Side-chain substitutions in a minibinder against TsaE

The target is the bacterial tRNA threonylcarbamoyladenosine biosynthesis protein TsaE: MIVFKQSLKISKEIYKSNSPSQTQKIAAGLAAKIKSGVIALTGSLGAGKTTFTQGFAKGLGITEKVASPTFMLIRQHPIPKLEKNLYHIDLYRLEDPIDIKSLGIEEIINNPENLSLIEWAEKIKDQLPQNTIFVNIKIIAGEKRVIEVESGLV

The starting design is a 91-residue minibinder: SKLEAFKELVKVILEVLAEKFGLKKADVMQMYKQIVKLFKNRGMKKATKFFKNMALQGVEEYRSELTEEEYKDLKSFILREVKKFKKRMGL

Predicted complex (target, then binder):
Amino acid sequence: MIVFKQSLKISKEIYKSNSPSQTQKIAAGLAAKIKSGVIALTGSLGAGKTTFTQGFAKGLGITEKVASPTFMLIRQHPIPKLEKNLYHIDLYRLEDPIDIKSLGIEEIINNPENLSLIEWAEKIKDQLPQNTIFVNIKIIAGEKRVIEVESGLV
Amino acid sequence: SKLEAFKELVKVILEVLAEKFGLKKADVMQMYKQIVKLFKNRGMKKATKFFKNMALQGVEEYRSELTEEEYKDLKSFILREVKKFKKRMGL
């Protein structure tokens, strides 16, 4: 039996945003394309990661409040049309990155059926699945941002 | 067993925090599972310290929703329950 092997192809898309509203529209557009897997958000404090998260959730049709990170690390939001949850993971307050495995977070992010959005994902970059979509948010000036979306073809 | 005593500590504190802060049941259940797994993977001392710090961070995060008396009472409650558990376990 011949095993079919698919080449990994990396694509990079660059978006410009002039406002929190535009950031949310970009995030909602990405949400329309993605039904499973890991979205890894990176960027400095105040770059707009939570704004992006809110737009992404809105694009999934999530109607409940999607709030700033809590002490709980993981929050779940039912996705109305997919019979599954968005896993919103915020690693900002994680004191010891080695505890990711000990807390069982890798079981959530490595399940191919799950949809996970991870804030401060640079803390666990080496533990992310191969087909993770990386979203980096850069502050340019004022409310202006550059949003870089990098993904591999699987 | 040490594990069952630890589970009771976590349940008692999480129930109080969940009721006070209106936390969703699914999220509380997920956190409970994470803390129990930490106990199993890293042992009682590590898991107790991690959980105590996490619970105290939760009180700080909700500080603006608390009176000064409620804030002090919640912190004291967490510290007292953890201290009782540690004494019982010989820590």

The site on the target spans a loop from Thr70 to Leu73, a strand carrying Ile74, Arg75 and Gln76, and a helical stretch including Asp99, Ser102 and Leu103. The binder meets it mainly with helices 2 and 3 and the loop preceding helix 2. All structures here are computed, so every binding effect is a prediction rather than a measurement. Each trial alters the parent sequence, meaning the best binder so far.

Trial 1. The substitution is glutamine 34 to leucine, in helix 2, where the glutamine packs against the target's Ile74 and Leu103. The variant's affinity probably rises above that of the parent sequence. Leucine keeps the same partners, and a hydrocarbon side chain presumably suits these nonpolar neighbors better than an amide does. Leu34 is carried forward.

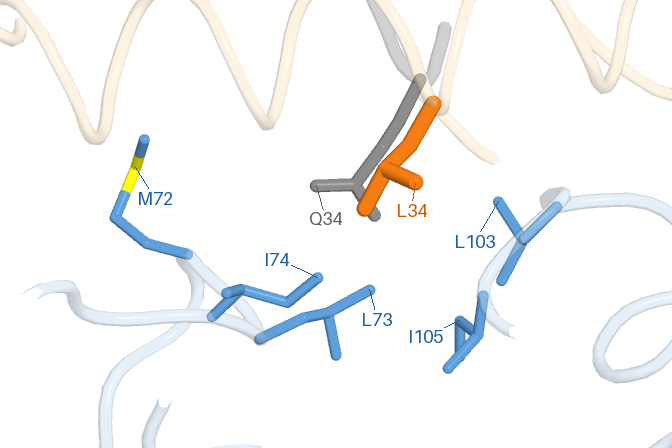
Glutamine 34 (gray) to leucine (orange), with target residues including Ile74 and Leu103 in blue. Throughout, dashed lines are the polar contacts of just the one model drawn; some don't hold up in repeat predictions, and the text doesn't count them.

Trial 2. Leucine 23 to glutamate changes a loop residue resting on the target's Phe71 and Met72. The predicted effect on binding is neutral. Glutamate keeps Met72, loses Phe71 and forms a salt bridge with Arg75, so the new charge pair may offset the lost packing. Leu23 stays.

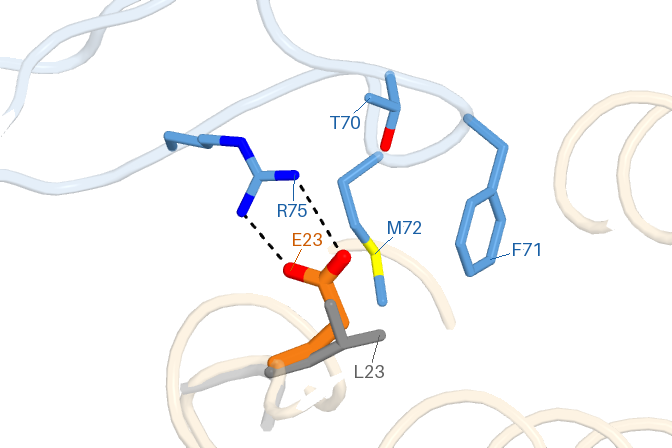
Leucine 23 to glutamate, with the target's Phe71, Met72 and Arg75.

Trial 3. Alanine 26 to glutamine, in helix 2, is paired with tyrosine 62 to tryptophan, in helix 3. The alanine's backbone hydrogen-bonds to the target's Gln76, and the tyrosine packs on Phe71. With both made, binding is likely to be poorer. Gln26 adds packing and hydrogen bonding to Gln76, and Trp62 reaches Thr70 as well as Phe71. These gains do not explain the decline, and the pair is dropped.

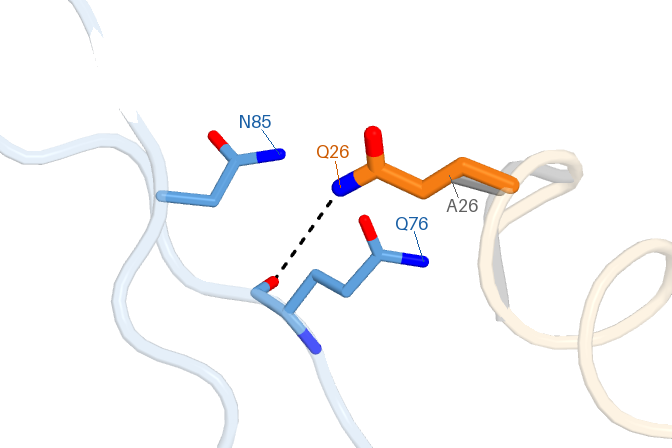
Alanine 26 to glutamine, with the target's Gln76 and Asn85.

Trial 4. Lysine 24 to isoleucine replaces a loop residue that forms a salt bridge with the target's Glu64 and a hydrogen bond to the Gln76 backbone. Affinity probably sinks below that of the parent sequence. Isoleucine makes no lasting target contact, and the binder's Leu23 loses Met72. A branched, nonpolar side chain may sit badly in this loop, and Lys24 is retained.

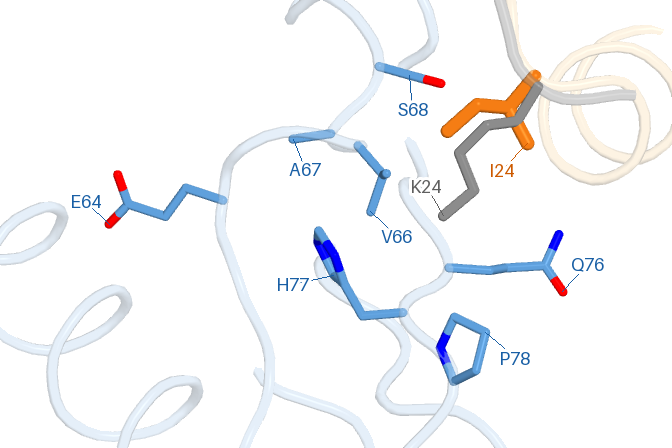
Lysine 24 to isoleucine, with the target's Glu64, Gln76 and His77.

Trial 5. Glycine 58 to phenylalanine falls in helix 3, where the glycine only grazes the target's Phe71. The computed effect on binding is strongly unfavorable. The new ring packs on Met72, but the binder's Glu61 loses its hydrogen bond to the Phe71 backbone. The added bulk probably crowds the target loop, so Gly58 stays.

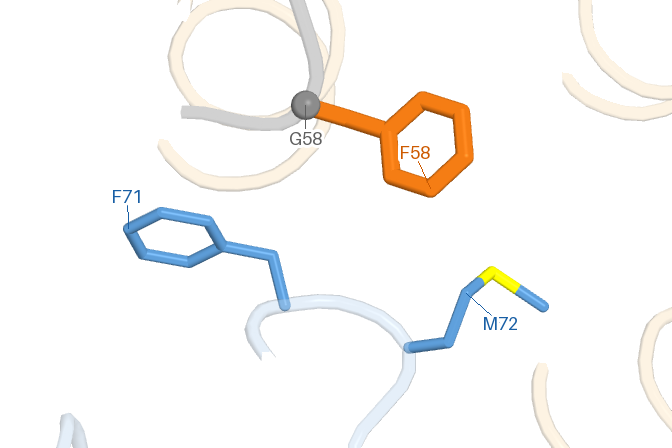
Glycine 58 to phenylalanine, with the target's Phe71 and Met72.

Trial 6. Next is glutamate 61 to leucine, in helix 3. The glutamate packs on the target's Thr70, hydrogen-bonds to the Phe71 backbone and forms a salt bridge with Arg93. With this substitution, binding is likely to be much poorer. Leucine touches Thr70 and Phe71 but can make neither polar interaction, and packing alone seems an inadequate replacement. The substitution is discarded.

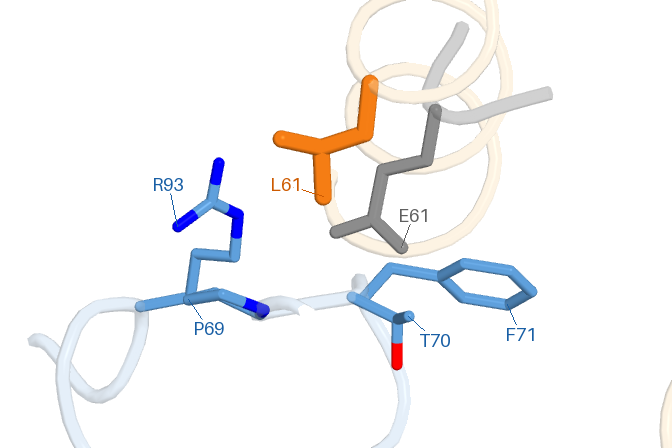
Glutamate 61 to leucine, with the target's Thr70, Phe71 and Arg93.

Trial 7. Aspartate 27 to methionine and methionine 31 to leucine are made together in helix 2. The aspartate pairs with the target's Arg75 and hydrogen-bonds to the Gln76 backbone, while the methionine packs on Met72 and Leu73. Affinity probably sinks far below that of the parent sequence. The modeled placement is too uncertain to describe new contacts. Losing the carboxylate is a plausible cause, but the two effects cannot be separated, and neither substitution is kept.

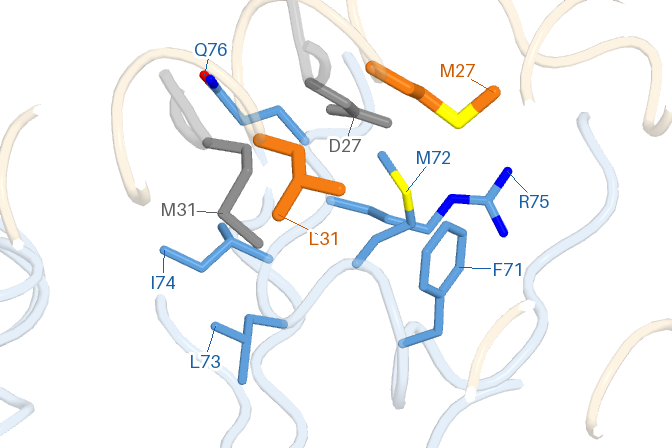
Aspartate 27 to methionine and methionine 31 to leucine, with target residues Phe71 through Gln76.

Trial 8. Methionine 31 to phenylalanine is made alone, again replacing the side chain that lies against the target's Met72 and Leu73. The prediction for binding is favorable. Phenylalanine packs on Phe71 and Met72, while the binder's Met54 picks up Leu73 and its Tyr62 loses Phe71. A rigid aromatic ring may fit this nonpolar loop more snugly than a flexible chain. Phe31 joins Leu34 in the parent sequence.

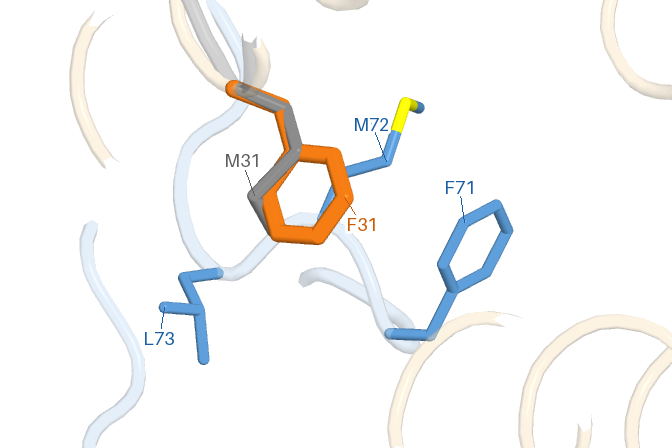
Methionine 31 to phenylalanine, with the target's Phe71, Met72 and Leu73.

Trial 9. Leucine 34 to methionine is combined with glutamate 61 to aspartate. The leucine now touches the target's Leu73, Ile74 and Leu103, and the glutamate engages Thr70, Phe71 and Arg93. With both made, binding is likely to be comparable. Methionine trades Leu103 for Ile105, and aspartate preserves the glutamate's interactions. Both substitutions conserve side-chain character, which may explain the result, although opposing effects could also cancel. The parent sequence is unchanged.

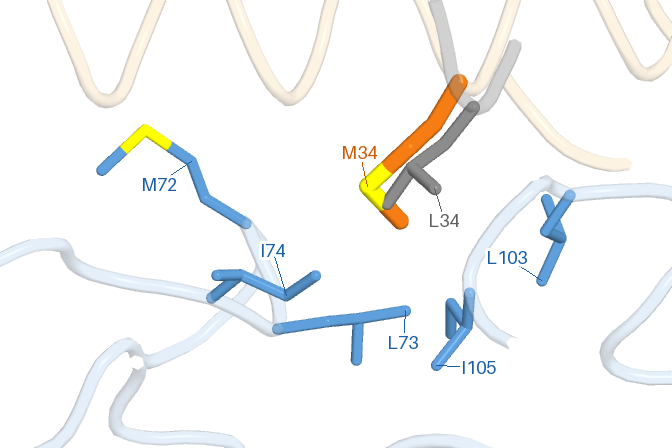
Leucine 34 to methionine, with the target's Leu73, Ile74, Leu103 and Ile105.

Trial 10. Lysine 46 to histidine, in helix 3, accompanies glutamate 61 to aspartate. The lysine forms salt bridges with the target's Asp96 and Asp99, and the glutamate has the same partners as before. Affinity probably rises above that of the parent sequence. His46 packs on and hydrogen-bonds to Asp99, and Asp61 keeps the glutamate's contacts. Elsewhere, the binder's Arg42 takes up Asp96, Leu38 reaches Asp99 and Tyr62 hydrogen-bonds to Arg75. The acidic patch may be better served by this arrangement, but neither substitution is tested alone, so the credit belongs to the pair. Both are carried forward.

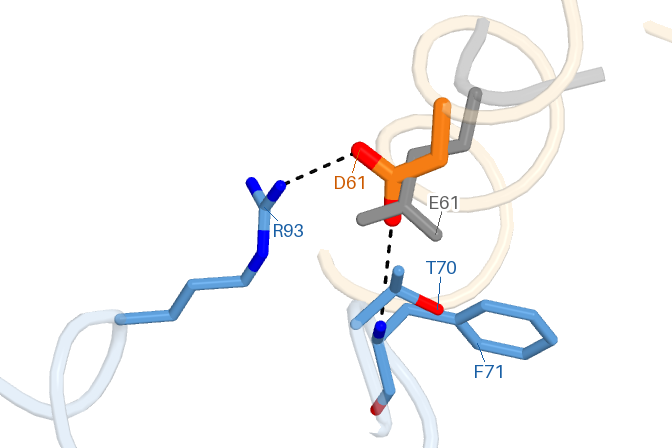
Glutamate 61 to aspartate, with the target's Thr70, Phe71 and Arg93.

Trial 11. Aspartate 61 to asparagine removes the charge from the residue contacting the target's Thr70, Phe71 backbone and Arg93. The predicted effect on binding is unfavorable. Asparagine keeps the packing and the hydrogen bond but loses the Arg93 salt bridge. Since the two side chains are so similar in shape, the charge itself appears to matter, consistent with the leucine result in trial 6. Asp61 stays.

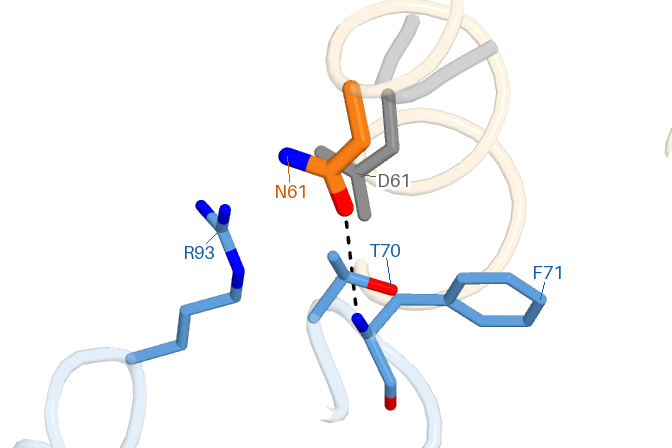
Aspartate 61 to asparagine, with the target's Thr70, Phe71 and Arg93.

Trial 12. Tyrosine 62 to tryptophan is now made alone. The tyrosine packs on the target's Phe71 and hydrogen-bonds to Arg75. With this substitution, binding is likely to be comparable. Tryptophan keeps Phe71 and exchanges the hydrogen bond for packing on Thr70, apparently an even trade. This casts suspicion on Gln26 in trial 3, although the parent sequence has since changed. Tyr62 is retained.

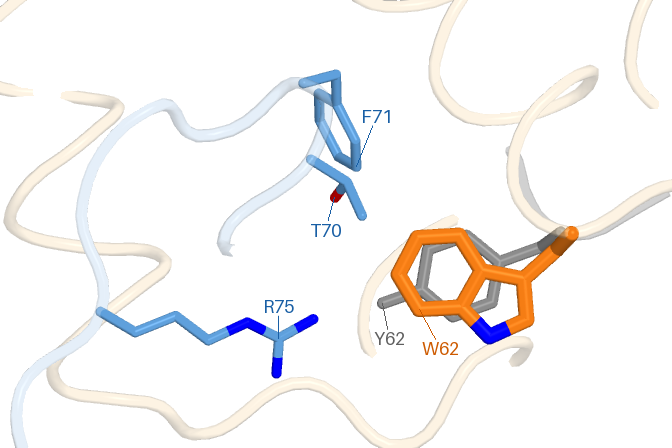
Tyrosine 62 to tryptophan, with the target's Thr70, Phe71 and Arg75.

Trial 13. Lysine 24 to histidine revisits the loop residue that reaches the target's Glu64 and Gln76 backbone. Affinity probably stays level with that of the parent sequence. Histidine, like isoleucine, makes no persistent target contact, so losing the lysine's interactions cannot readily explain trial 4. The loop may simply accommodate a polar residue better. Lys24 stays.

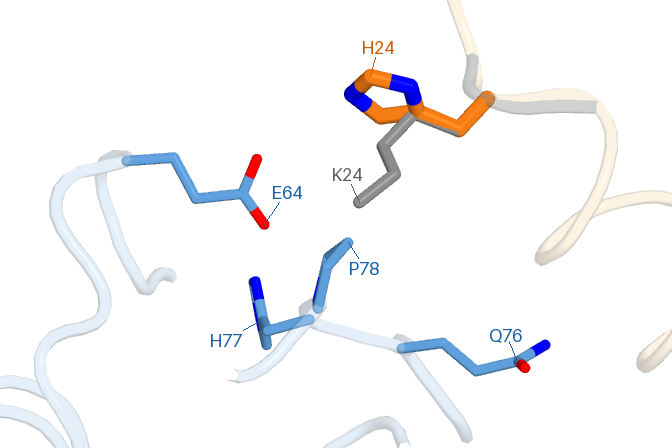
Lysine 24 to histidine, with the target's Glu64, Gln76 and His77.

Trial 14. Phenylalanine 31 to tryptophan is paired with phenylalanine 50 to tyrosine, in helix 3. Phe31 packs on the target's Phe71 and Met72, and Phe50 on Leu94, Asp99 and Leu103. The computed effect on binding is strongly unfavorable. Trp31 keeps its partners and adds a hydrogen bond to the Ile74 backbone, but Tyr50 retains only Leu103, and the binder's Leu23 loses Phe71 and Met72. Either the larger ring or the added hydroxyl could disturb the packing. Both phenylalanines stay.

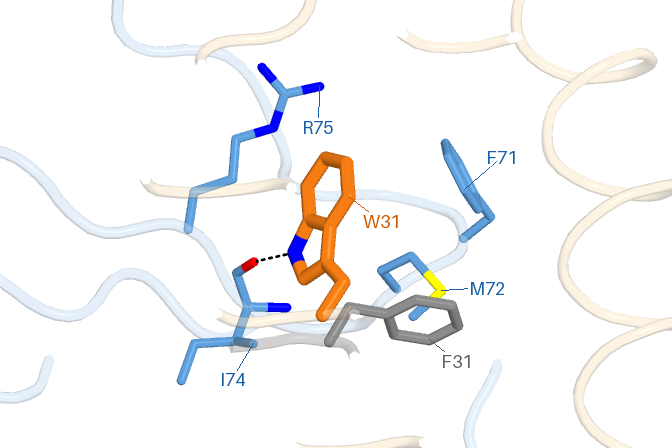
Phenylalanine 31 to tryptophan, with the target's Phe71, Met72 and Ile74.

Trial 15. Lysine 37 to valine changes a helix 2 residue that packs on the target's Leu103 and forms a salt bridge with Glu107. With this substitution, binding is likely to be comparable. Valine keeps the packing and loses the salt bridge, suggesting that this charge pair contributes little. Lys37 is retained.

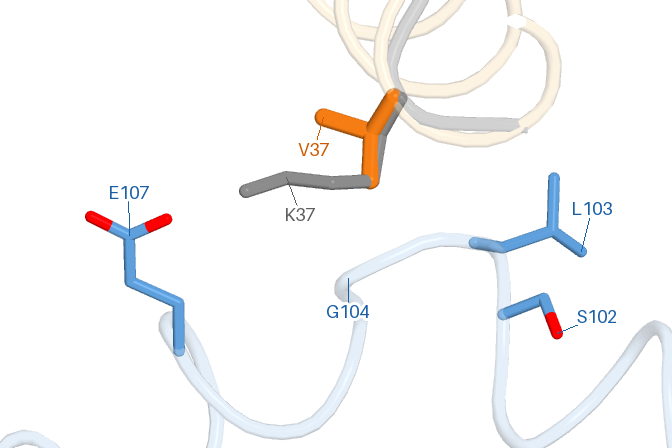
Lysine 37 to valine, with the target's Leu103 and Glu107.

The best design overall comes from trial 10 and carries Phe31, Leu34, His46 and Asp61. It is predicted to bind far better than the starting design, and its interface is modeled with confidence. Its sequence is: SKLEAFKELVKVILEVLAEKFGLKKADVMQFYKLIVKLFKNRGMKHATKFFKNMALQGVEDYRSELTEEEYKDLKSFILREVKKFKKRMGL

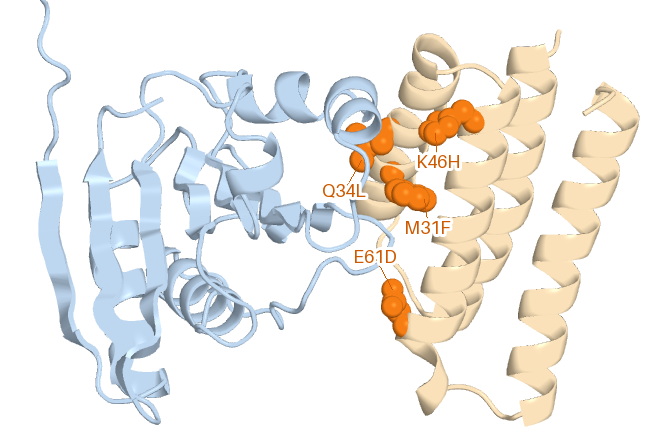
The final complex, with the target pale blue, the binder pale orange and side chains that differ from the start as orange spheres.

For this target, the predictions favor a nonpolar center: phenylalanine at binder position 31 against the target's Phe71 and Met72, and leucine at 34 against Leu73, Ile74 and Leu103. Around it, they favor a carboxylate at 61 facing Arg93, with aspartate there and histidine at 46 supported as a pair. The binder's Asp27, beside the target's Arg75, and its Phe50, against Leu94 and Leu103, are worth preserving, although each is replaced only alongside another substitution.

Binder positions 23, 37 and 62 look more permissive, and 24 accepts lysine or histidine. The predictions argue against isoleucine at 24, a bulky residue at 58, an uncharged residue at 61 and the paired substitutions of trials 3, 7 and 14. Around the target's Phe71 loop, they favor a close fit that preserves polar interactions over simply adding bulk.